The site on this SMI1/KNR4 family protein from Micrococcaceae posed a problem of mixed chemistry. Tyrosine rings and aliphatic side chains lay beside carboxylates and exposed strand backbone, so a binder had to cover nonpolar surface without stranding polar groups.

The target sequence was: MDSVVATAIDVLNAVRMPLGPGLSTTELANVEHEFGIEFSPDHAQLLSLVTPMGPGWADWRGDPNGIHERLSWPLDGVLYDVEHNAFWPNIWGPRPNDMATALRVGRESMQSVPTLIPLYAHRYVLAAPASEESSVFSVYQTEVIYYGRNIAAYFAAEFLGQPDSKPPIQIDFWSDLAQGRWL

The starting design, a 68-residue minibinder, was: QSLENILYKFLHRLMKIVQKYGLNDEQAWAAFEEKREEEGLTPDDFRQFFPDLPDSPDGFLAWLRKVT

The predicted pose of the binder on its target:
């Protein structure tokens, strides 16, 4: 068990978070296949050891419709801001004049963006094959907030009040949005 | 755009300011009050969707982090 996952579990135990049994190798594979995702190494290892329970936690065993909704949330939110809040990052090139074309270009542009996997509430973890860092973001439309360099740092901030204010170390669409780049 | 959507986006923008400048409870509360007034949002607007909104700086950052 790597030190990030050990630390993350220590935080959950310190606050007596209700924890269910971890996902088996078969369960993890079935989840990844069903939802078309690949957990980062740390996120997969955490879920193989424990499944946090209660309001706000992604429920990988019992709530497939909720998982689909949460997986769609980041893209749906970006497209909402394209339509209603003039969101158009410089890297997409010139914004088309008509809305239908703008939404289509936005959707196509997002196809190369790393997947975010739901963790807790609005908090998401970068999917594989990004980095072993497994940065955590809070996502509401294009208002993206950096919440931890990894899952352990995030849990310490969230549940122990020990914030990690270091800027993101990854270069990706979500990290750039959190830093206010392209806006 | 719904009131709920406006409030969530407001709180997320505030949290980004808090992180950028390393604001403490008092400073974040002051920014919350100032920017809320600038945008014409009342405390009652927020309590409609966030009944646990603090009524003082005490614990404000913890709450803001919880809802964002």
């Amino acid at each position: 068990m790597d030190s990030v996952v050990a630390t993350a579990i220590d935080v959950l135990n310190a606050v007596r978070m209700p924890l269910g049994p971890g996902l088996s190798t078969t369960e993890l594979a079935n989840v990844e296949h069903e939802f078309g995702i690949e957990f980062s190494p740390d996120h997969a290892q955490l879920l193989s050891l424990v499944t946090p329970m209660g309001p706000g936690w992604a429920d990988w065993r019992g709530d497939p419709n909720g998982i689909h909704e949460r997986l769609s949330w980041p893209l749906d939110g970006v497209l909402y801001d394209v339509e209603h809040n003039a969101f158009w990052p410089n890297i997409w090139g010139p914004r088309p004049n008509d809305m239908a074309t703008a939404l289509r270009v936005g959707r196509e542009s997002m196809q190369s963006v790393p997947t975010l996997i739901p963790l807790y509430a609005h908090r998401y973890v970068l999917a594989a094959p990004a980095s072993e860092e497994s940065s955590v973001f809070s996502v509401y439309q294009t208002e993206v907030i950096y919440y931890g360099r990894n899952i352990a740092a995030y849990f310490a901030a969230e549940f122990l009040g020990q914030p990690d204010s270091k800027p993101p170390i990854q270069i990706d669409f979500w990290s750039d949005l959190a830093q206010g780049r392209w806006l | 755009q719904s009131l709920e959507n406006i409030l969530y986006k407001f709180l997320h923008r505030l949290m980004k300011i808090v992180q950028k400048y390393g604001l403490n409870d008092e400073q974040a509360w002051a920014a919350f009050e100032e920017k809320r007034e600038e945008e014409g949002l009342t405390p009652d607007d927020f309590r409609q969707f966030f009944p646990d909104l603090p009524d003082s700086p005490d614990g404000f950052l913890a709450w803001l982090r919880k809802v964002t």

All structures and binding changes here came from computational prediction, and none was measured. The binder began with its first helix laid across the target's Tyr140, Glu143 and Ile145, and its C-terminal end against Arg123, Ser138 and Tyr147. Each variant was made from the best design so far, the parent sequence, and compared with it.

With N5D, predicted binding went up sharply. In the first helix, Asp5 kept the asparagine's hydrogen bonds to the target's Tyr140 and Gln141 and also packed against Tyr140. The binder's Gln1 newly reached Tyr80 and Gln141, and its Lys9 settled against Gln141. A carboxylate is a strong hydrogen-bond acceptor and may have seated this end of the helix more firmly. The substitution was carried forward.

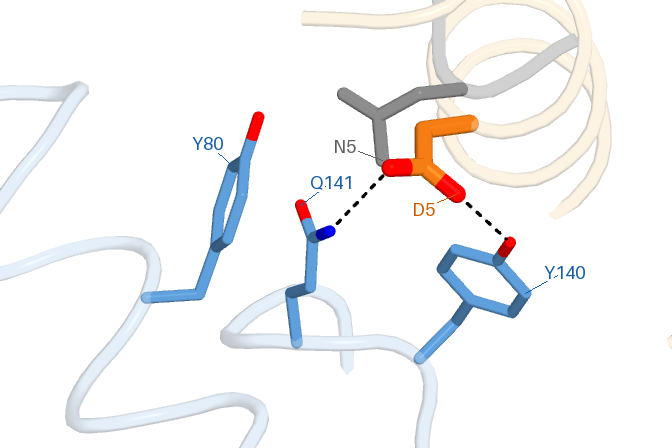
N5D is shown near Tyr80, Tyr140 and Gln141, with the old side chain gray, the new one orange and target residues blue. Each close-up shows one of several predicted models, with close polar atoms joined by dashes; the text counts only contacts that most of the models share.

The Q1M variant was predicted to engage the target far less strongly than the parent sequence. At the N-terminus, glutamine had packed on the target's Tyr80 and hydrogen-bonded to Asn85 and Gln141. Methionine, lacking the amide, only grazed all three. The binder's His12, Arg65 and Thr68 each lost a contact too, suggesting a wider loosening. The variant was set aside.

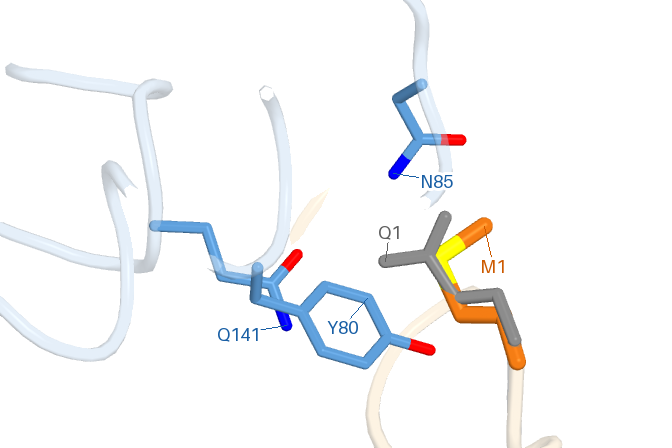
Q1M is shown with the target's Tyr80, Asn85 and Gln141.

For Q1M/H12F, the prediction was enhanced binding. Met1 now packed on the target's Tyr80. Midway along the first helix, Phe12 gave up histidine's hydrogen bond to Ser138 but still lay against Ser138, Tyr140, Glu143 and Ile145, and added His122 and Val139. Since Q1M alone had been unfavorable, the gain pointed to phenylalanine, whose larger nonpolar ring probably filled this patch better. The pair became part of the parent sequence.

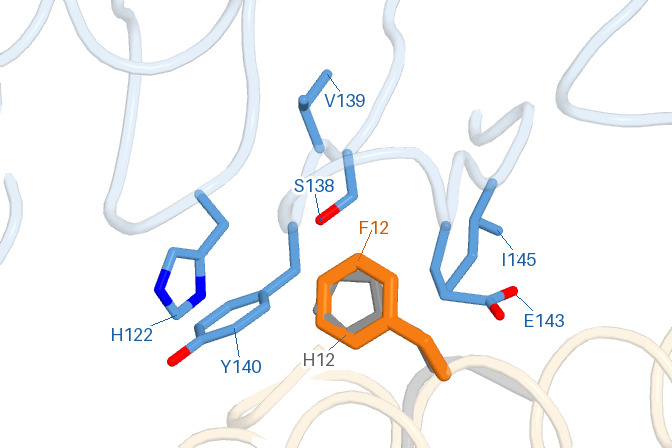
H12F is shown with the target's His122, Ser138, Val139, Tyr140, Glu143 and Ile145.

Predicted binding fell steeply with F12L/R65L, and no reliable bound arrangement emerged. The pair removed both the central ring and the fourth-helix arginine that had hydrogen-bonded to the target's Ala157 backbone. Their effects could not be separated, and neither substitution was kept.

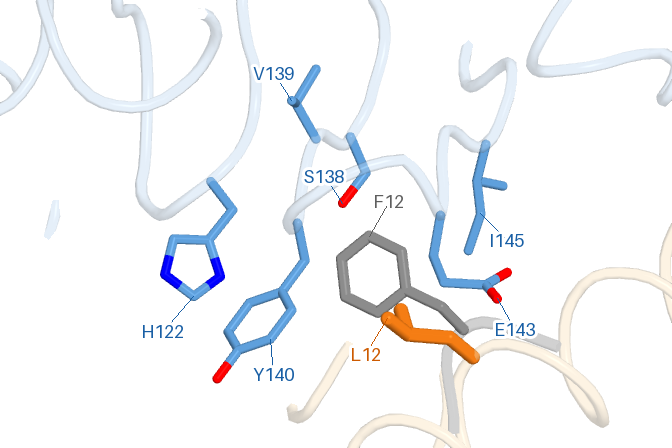
F12L is shown with the target patch that includes His122, Tyr140 and Ile145.

The Y8Q variant bound less strongly than the parent sequence in the model. Tyr8, one helical turn from Phe12, had rested on the target's His122 and Tyr140, whereas glutamine touched only Tyr140. A broad ring seemed better able to span the two, and tyrosine stayed.

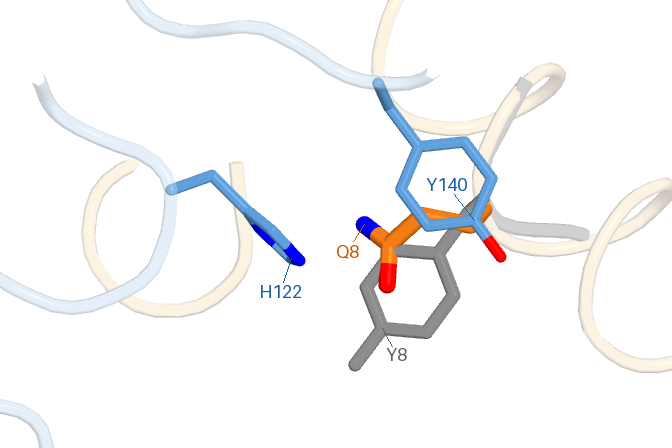
Y8Q is shown with the target's His122 and Tyr140.

For F12V, the computed result was greatly reduced binding, and the binder could not be placed with confidence. Losing the ring was therefore enough by itself. Short, β-branched valine probably could not cover the patch from the target's His122 to Ile145, and it also suits helices less well. It was discarded.

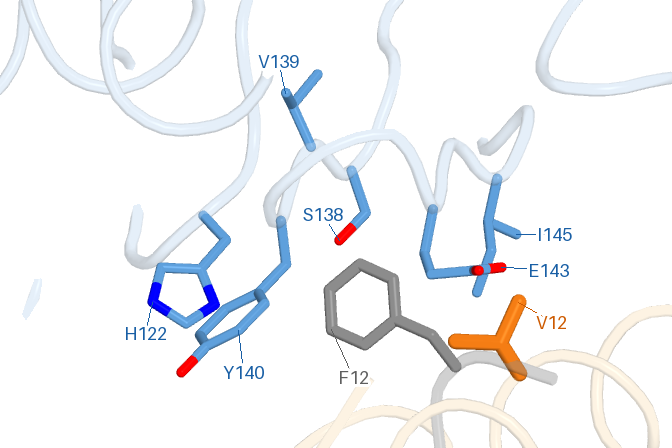
F12V is shown with the target's His122, Val139, Tyr140 and Ile145.

With F12A/R65N, predicted binding dropped a long way. Ala12 reached only the target's Glu143 and Ile145. Asn65 traded the Ala157 bond for hydrogen bonds to Arg123, Tyr147 and Glu158, while the binder's Asp5 lost its packing on Tyr140 and its bond to Gln141. The new polar contacts apparently did not offset the losses, although neither substitution was isolated. Both were dropped.

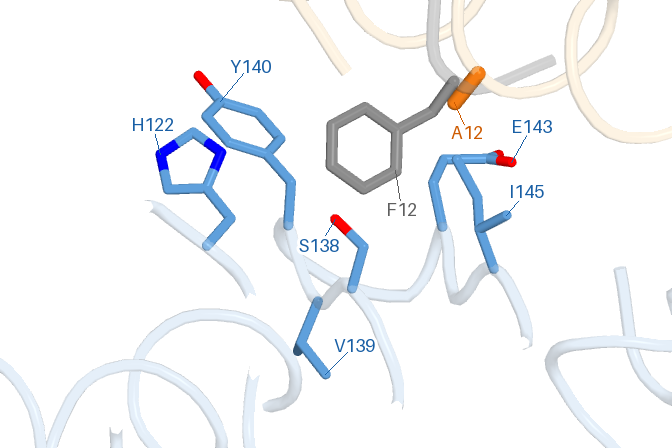
F12A is shown with the target's His122, Tyr140, Glu143 and Ile145.

The R13Y variant was expected to hold the target less strongly than the parent sequence. Arg13 in the first helix had packed against the target's Glu143 and formed a salt bridge with it. Tyrosine found no lasting partner, and the binder's Lys9 stopped packing on Gln141. A flexible cation seemed the better match for this acidic neighbor, and arginine was retained.

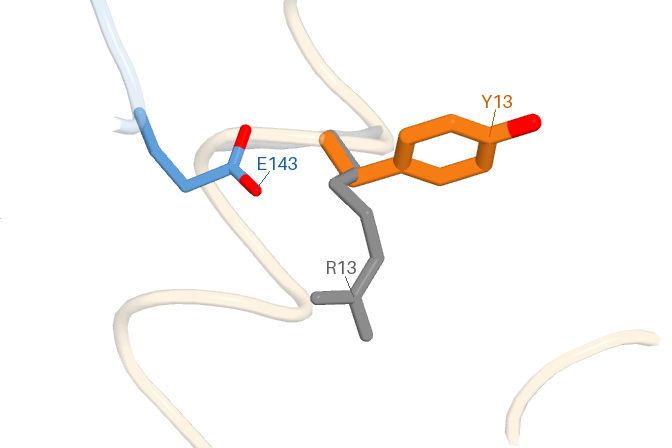
R13Y is shown with the target's Glu143.

For F12W, the prediction was much weaker binding. Tryptophan kept all of phenylalanine's partners, added the target's Val144, and hydrogen-bonded to the backbone of Ser138 and Glu143. Elsewhere, the binder's Met1 left Tyr80, and its Arg65 exchanged the Ala157 bond for packing on Tyr147. The bulkier indole may have shifted the binder, though the contacts did not readily explain so large a loss. Phenylalanine stayed.

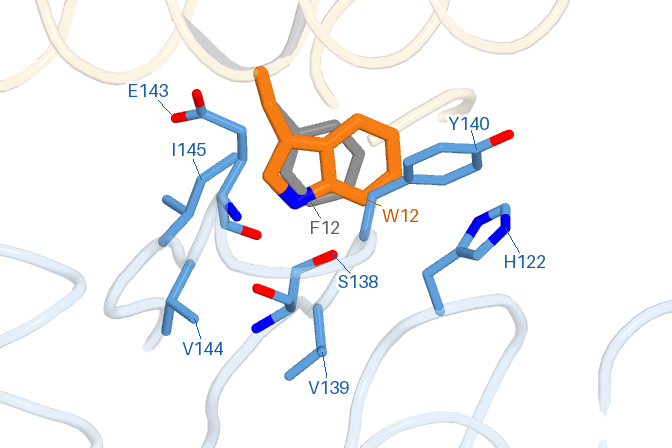
F12W is shown with the target's Ser138, Tyr140, Glu143, Val144 and Ile145.

Modelled binding went down with F12M, though less than with valine or tryptophan. Methionine covered most of the same target patch but missed His122, and the binder's Met1 again lost Tyr80. A long, flexible nonpolar chain appeared to be only a partial stand-in for the flat ring, and it was not adopted.

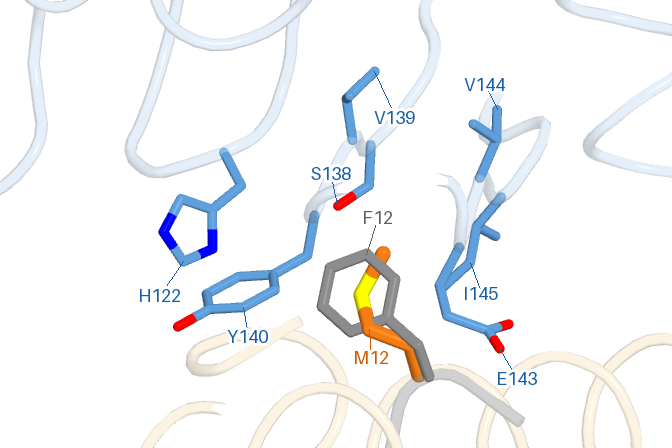
F12M is shown with the target's His122, Ser138, Val139, Tyr140 and Ile145.

The K9F/R65E variant was predicted to bind far less strongly than the parent sequence. Phe9 still packed on the target's Tyr140 and Gln141 but lost lysine's salt bridge to Asp81, hydrogen bond to Gln141 and contact with Glu143. Glu65 touched Arg123 and Tyr147 but brought a negative charge close to Glu158, and the binder's Phe12 slipped off His122. Either removal of a cation beside acidic residues could have been costly. Neither was carried forward.

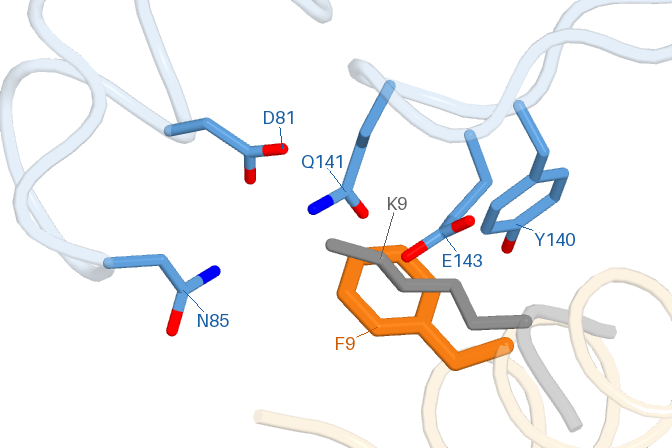
K9F is shown with the target's Asp81, Tyr140, Gln141 and Glu143.

For M1R/K9R, the call was essentially no change in predicted binding. Arg1 only brushed the target's Tyr80 and Asn85, while Arg9 formed salt bridges to both Asp81 and Glu143 and kept the Gln141 hydrogen bond. Position 9 seemed to accept either cation, although opposing effects might have cancelled. The parent sequence stood.

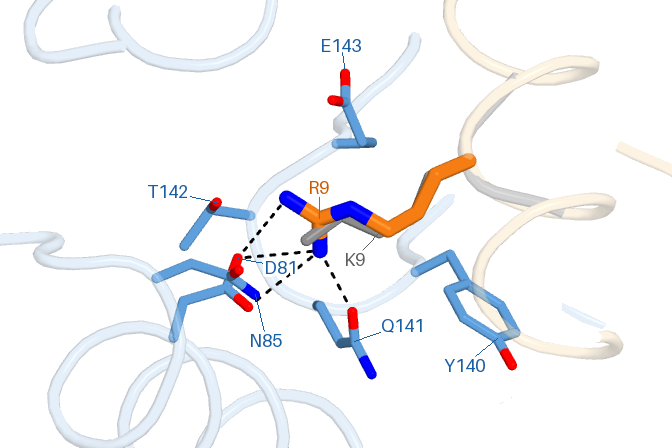
K9R is shown with the target's Asp81, Tyr140, Gln141 and Glu143.

With I17L/Y21E, predicted binding rose. Neither first-helix position made a persistent target contact before or after, and the only addition was the binder's Lys16 packing on the target's Ala178. Leucine and glutamate both favor helices and may have steadied this one, but the contacts left the gain largely unexplained. Both were carried forward, with no way to divide the credit.

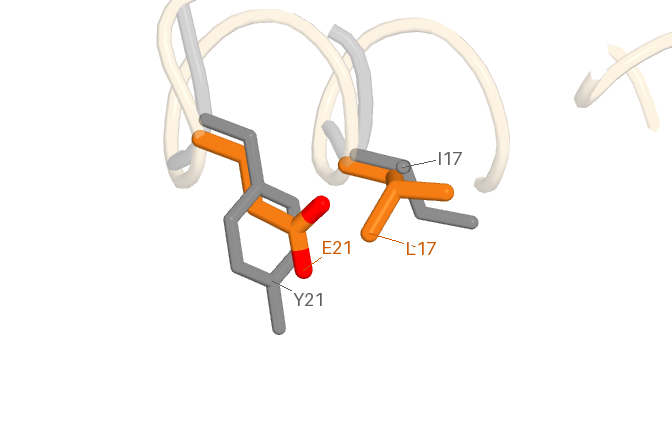
I17L/Y21E is shown, with no target residue close enough to be drawn.

The R13K variant engaged the target about as strongly as the parent sequence in the model. Lysine still packed against the target's Glu143, though without the salt bridge. Set beside R13Y, this suggested that a long cationic chain mattered more than that particular bond. Arg13 remained.

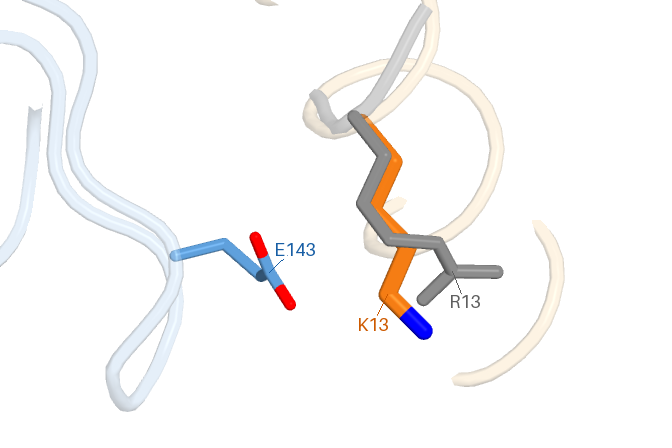
R13K is shown with the target's Glu143.

For M15E, the prediction was no appreciable effect on binding. Glutamate packed on the target's Ile145 and Tyr147 as methionine had, while the binder's Lys16 gained Ile145 and the Arg65 backbone bonded to Arg123. The methylene groups probably sufficed at this first-helix position, leaving the charge exposed to water. Met15 was kept.

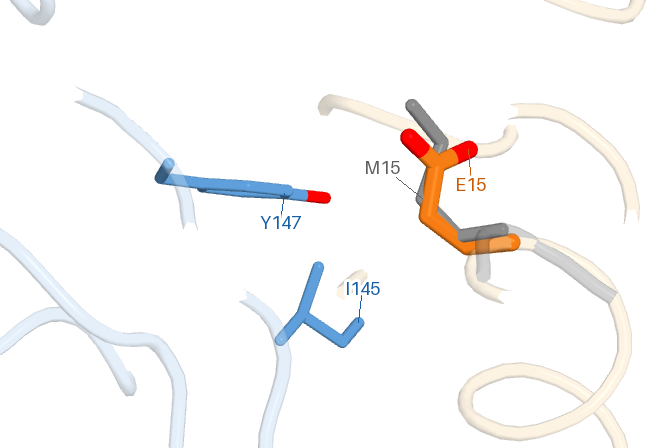
M15E is shown with the target's Ile145 and Tyr147.

Computed binding fell heavily with F12E/M15L, and the model found no dependable placement. A carboxylate on the patch beside the target's Glu143 was the likelier cause, given the sensitivity of position 12, but Leu15 was not tested alone. The pair was discarded.

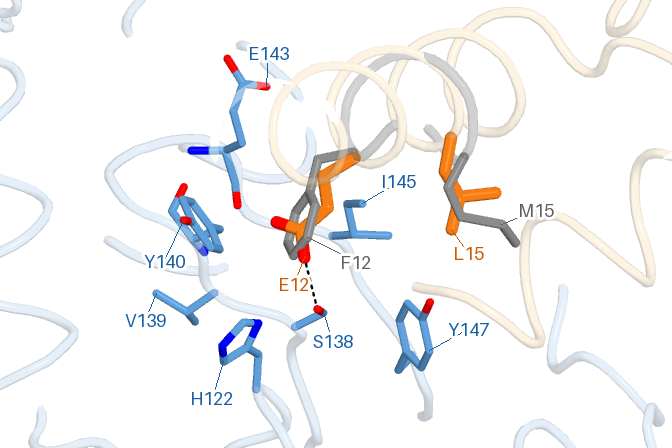
F12E/M15L is shown with the target's Tyr140, Glu143, Ile145 and Tyr147.

The K16E variant was predicted to bind less strongly than the parent sequence. The first-helix lysine had formed a salt bridge with the target's Glu143 and packed on Ala178. Glutamate gained a hydrogen bond to the Val144 backbone but sat near Glu143, where repulsion plausibly outweighed it. Lysine stayed.

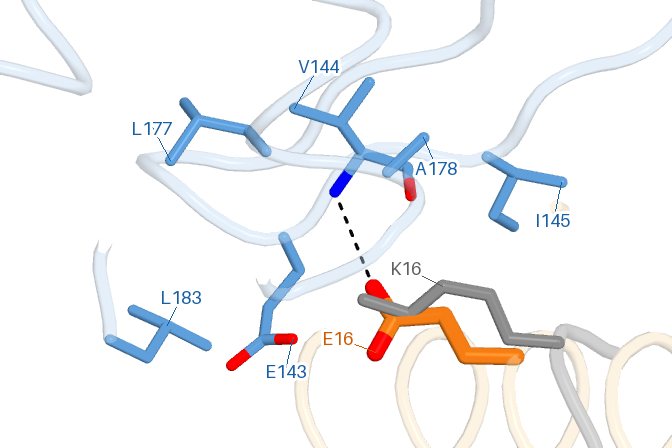
K16E is shown with the target's Glu143, Val144 and Ala178.

The best design overall carried Q1M/N5D/H12F/I17L/Y21E. It had a confidently modelled interface and was predicted to bind far better than the starting design.

Its sequence was: MSLEDILYKFLFRLMKLVQKEGLNDEQAWAAFEEKREEEGLTPDDFRQFFPDLPDSPDGFLAWLRKVT

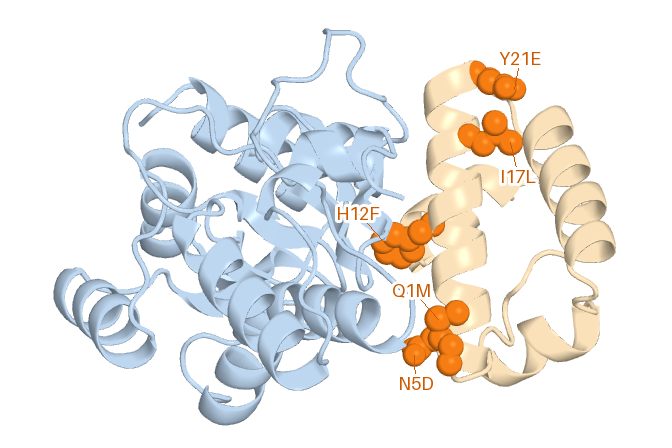
The final complex is shown with the target pale blue, the binder pale orange and the side chains that differ from the start as orange spheres.

The predictions favored a helix with an aromatic center and cationic neighbors. Binder position 12 was best served by phenylalanine, spanning the target's His122, Tyr140 and Ile145; histidine, valine, methionine and tryptophan all fared worse. Tyr8 beside it was preferred to glutamine, and aspartate at position 5 suited Tyr140 and Gln141. Lysine or arginine at positions 9 and 13, with lysine at 16, matched the target's Asp81 and Glu143.

Position 15 accepted methionine or glutamate, and Leu17 with Glu21 helped as a pair without steady target contact. Met1 was carried along with no evidence of a benefit of its own. Arg65 was never changed alone, and the binder's Gln19, Lys66 and Thr68 made hydrogen bonds that went untested. The predictions argued against shrinking or enlarging the central ring, placing acids beside the target's carboxylates, and assuming that more contacts meant a better fit.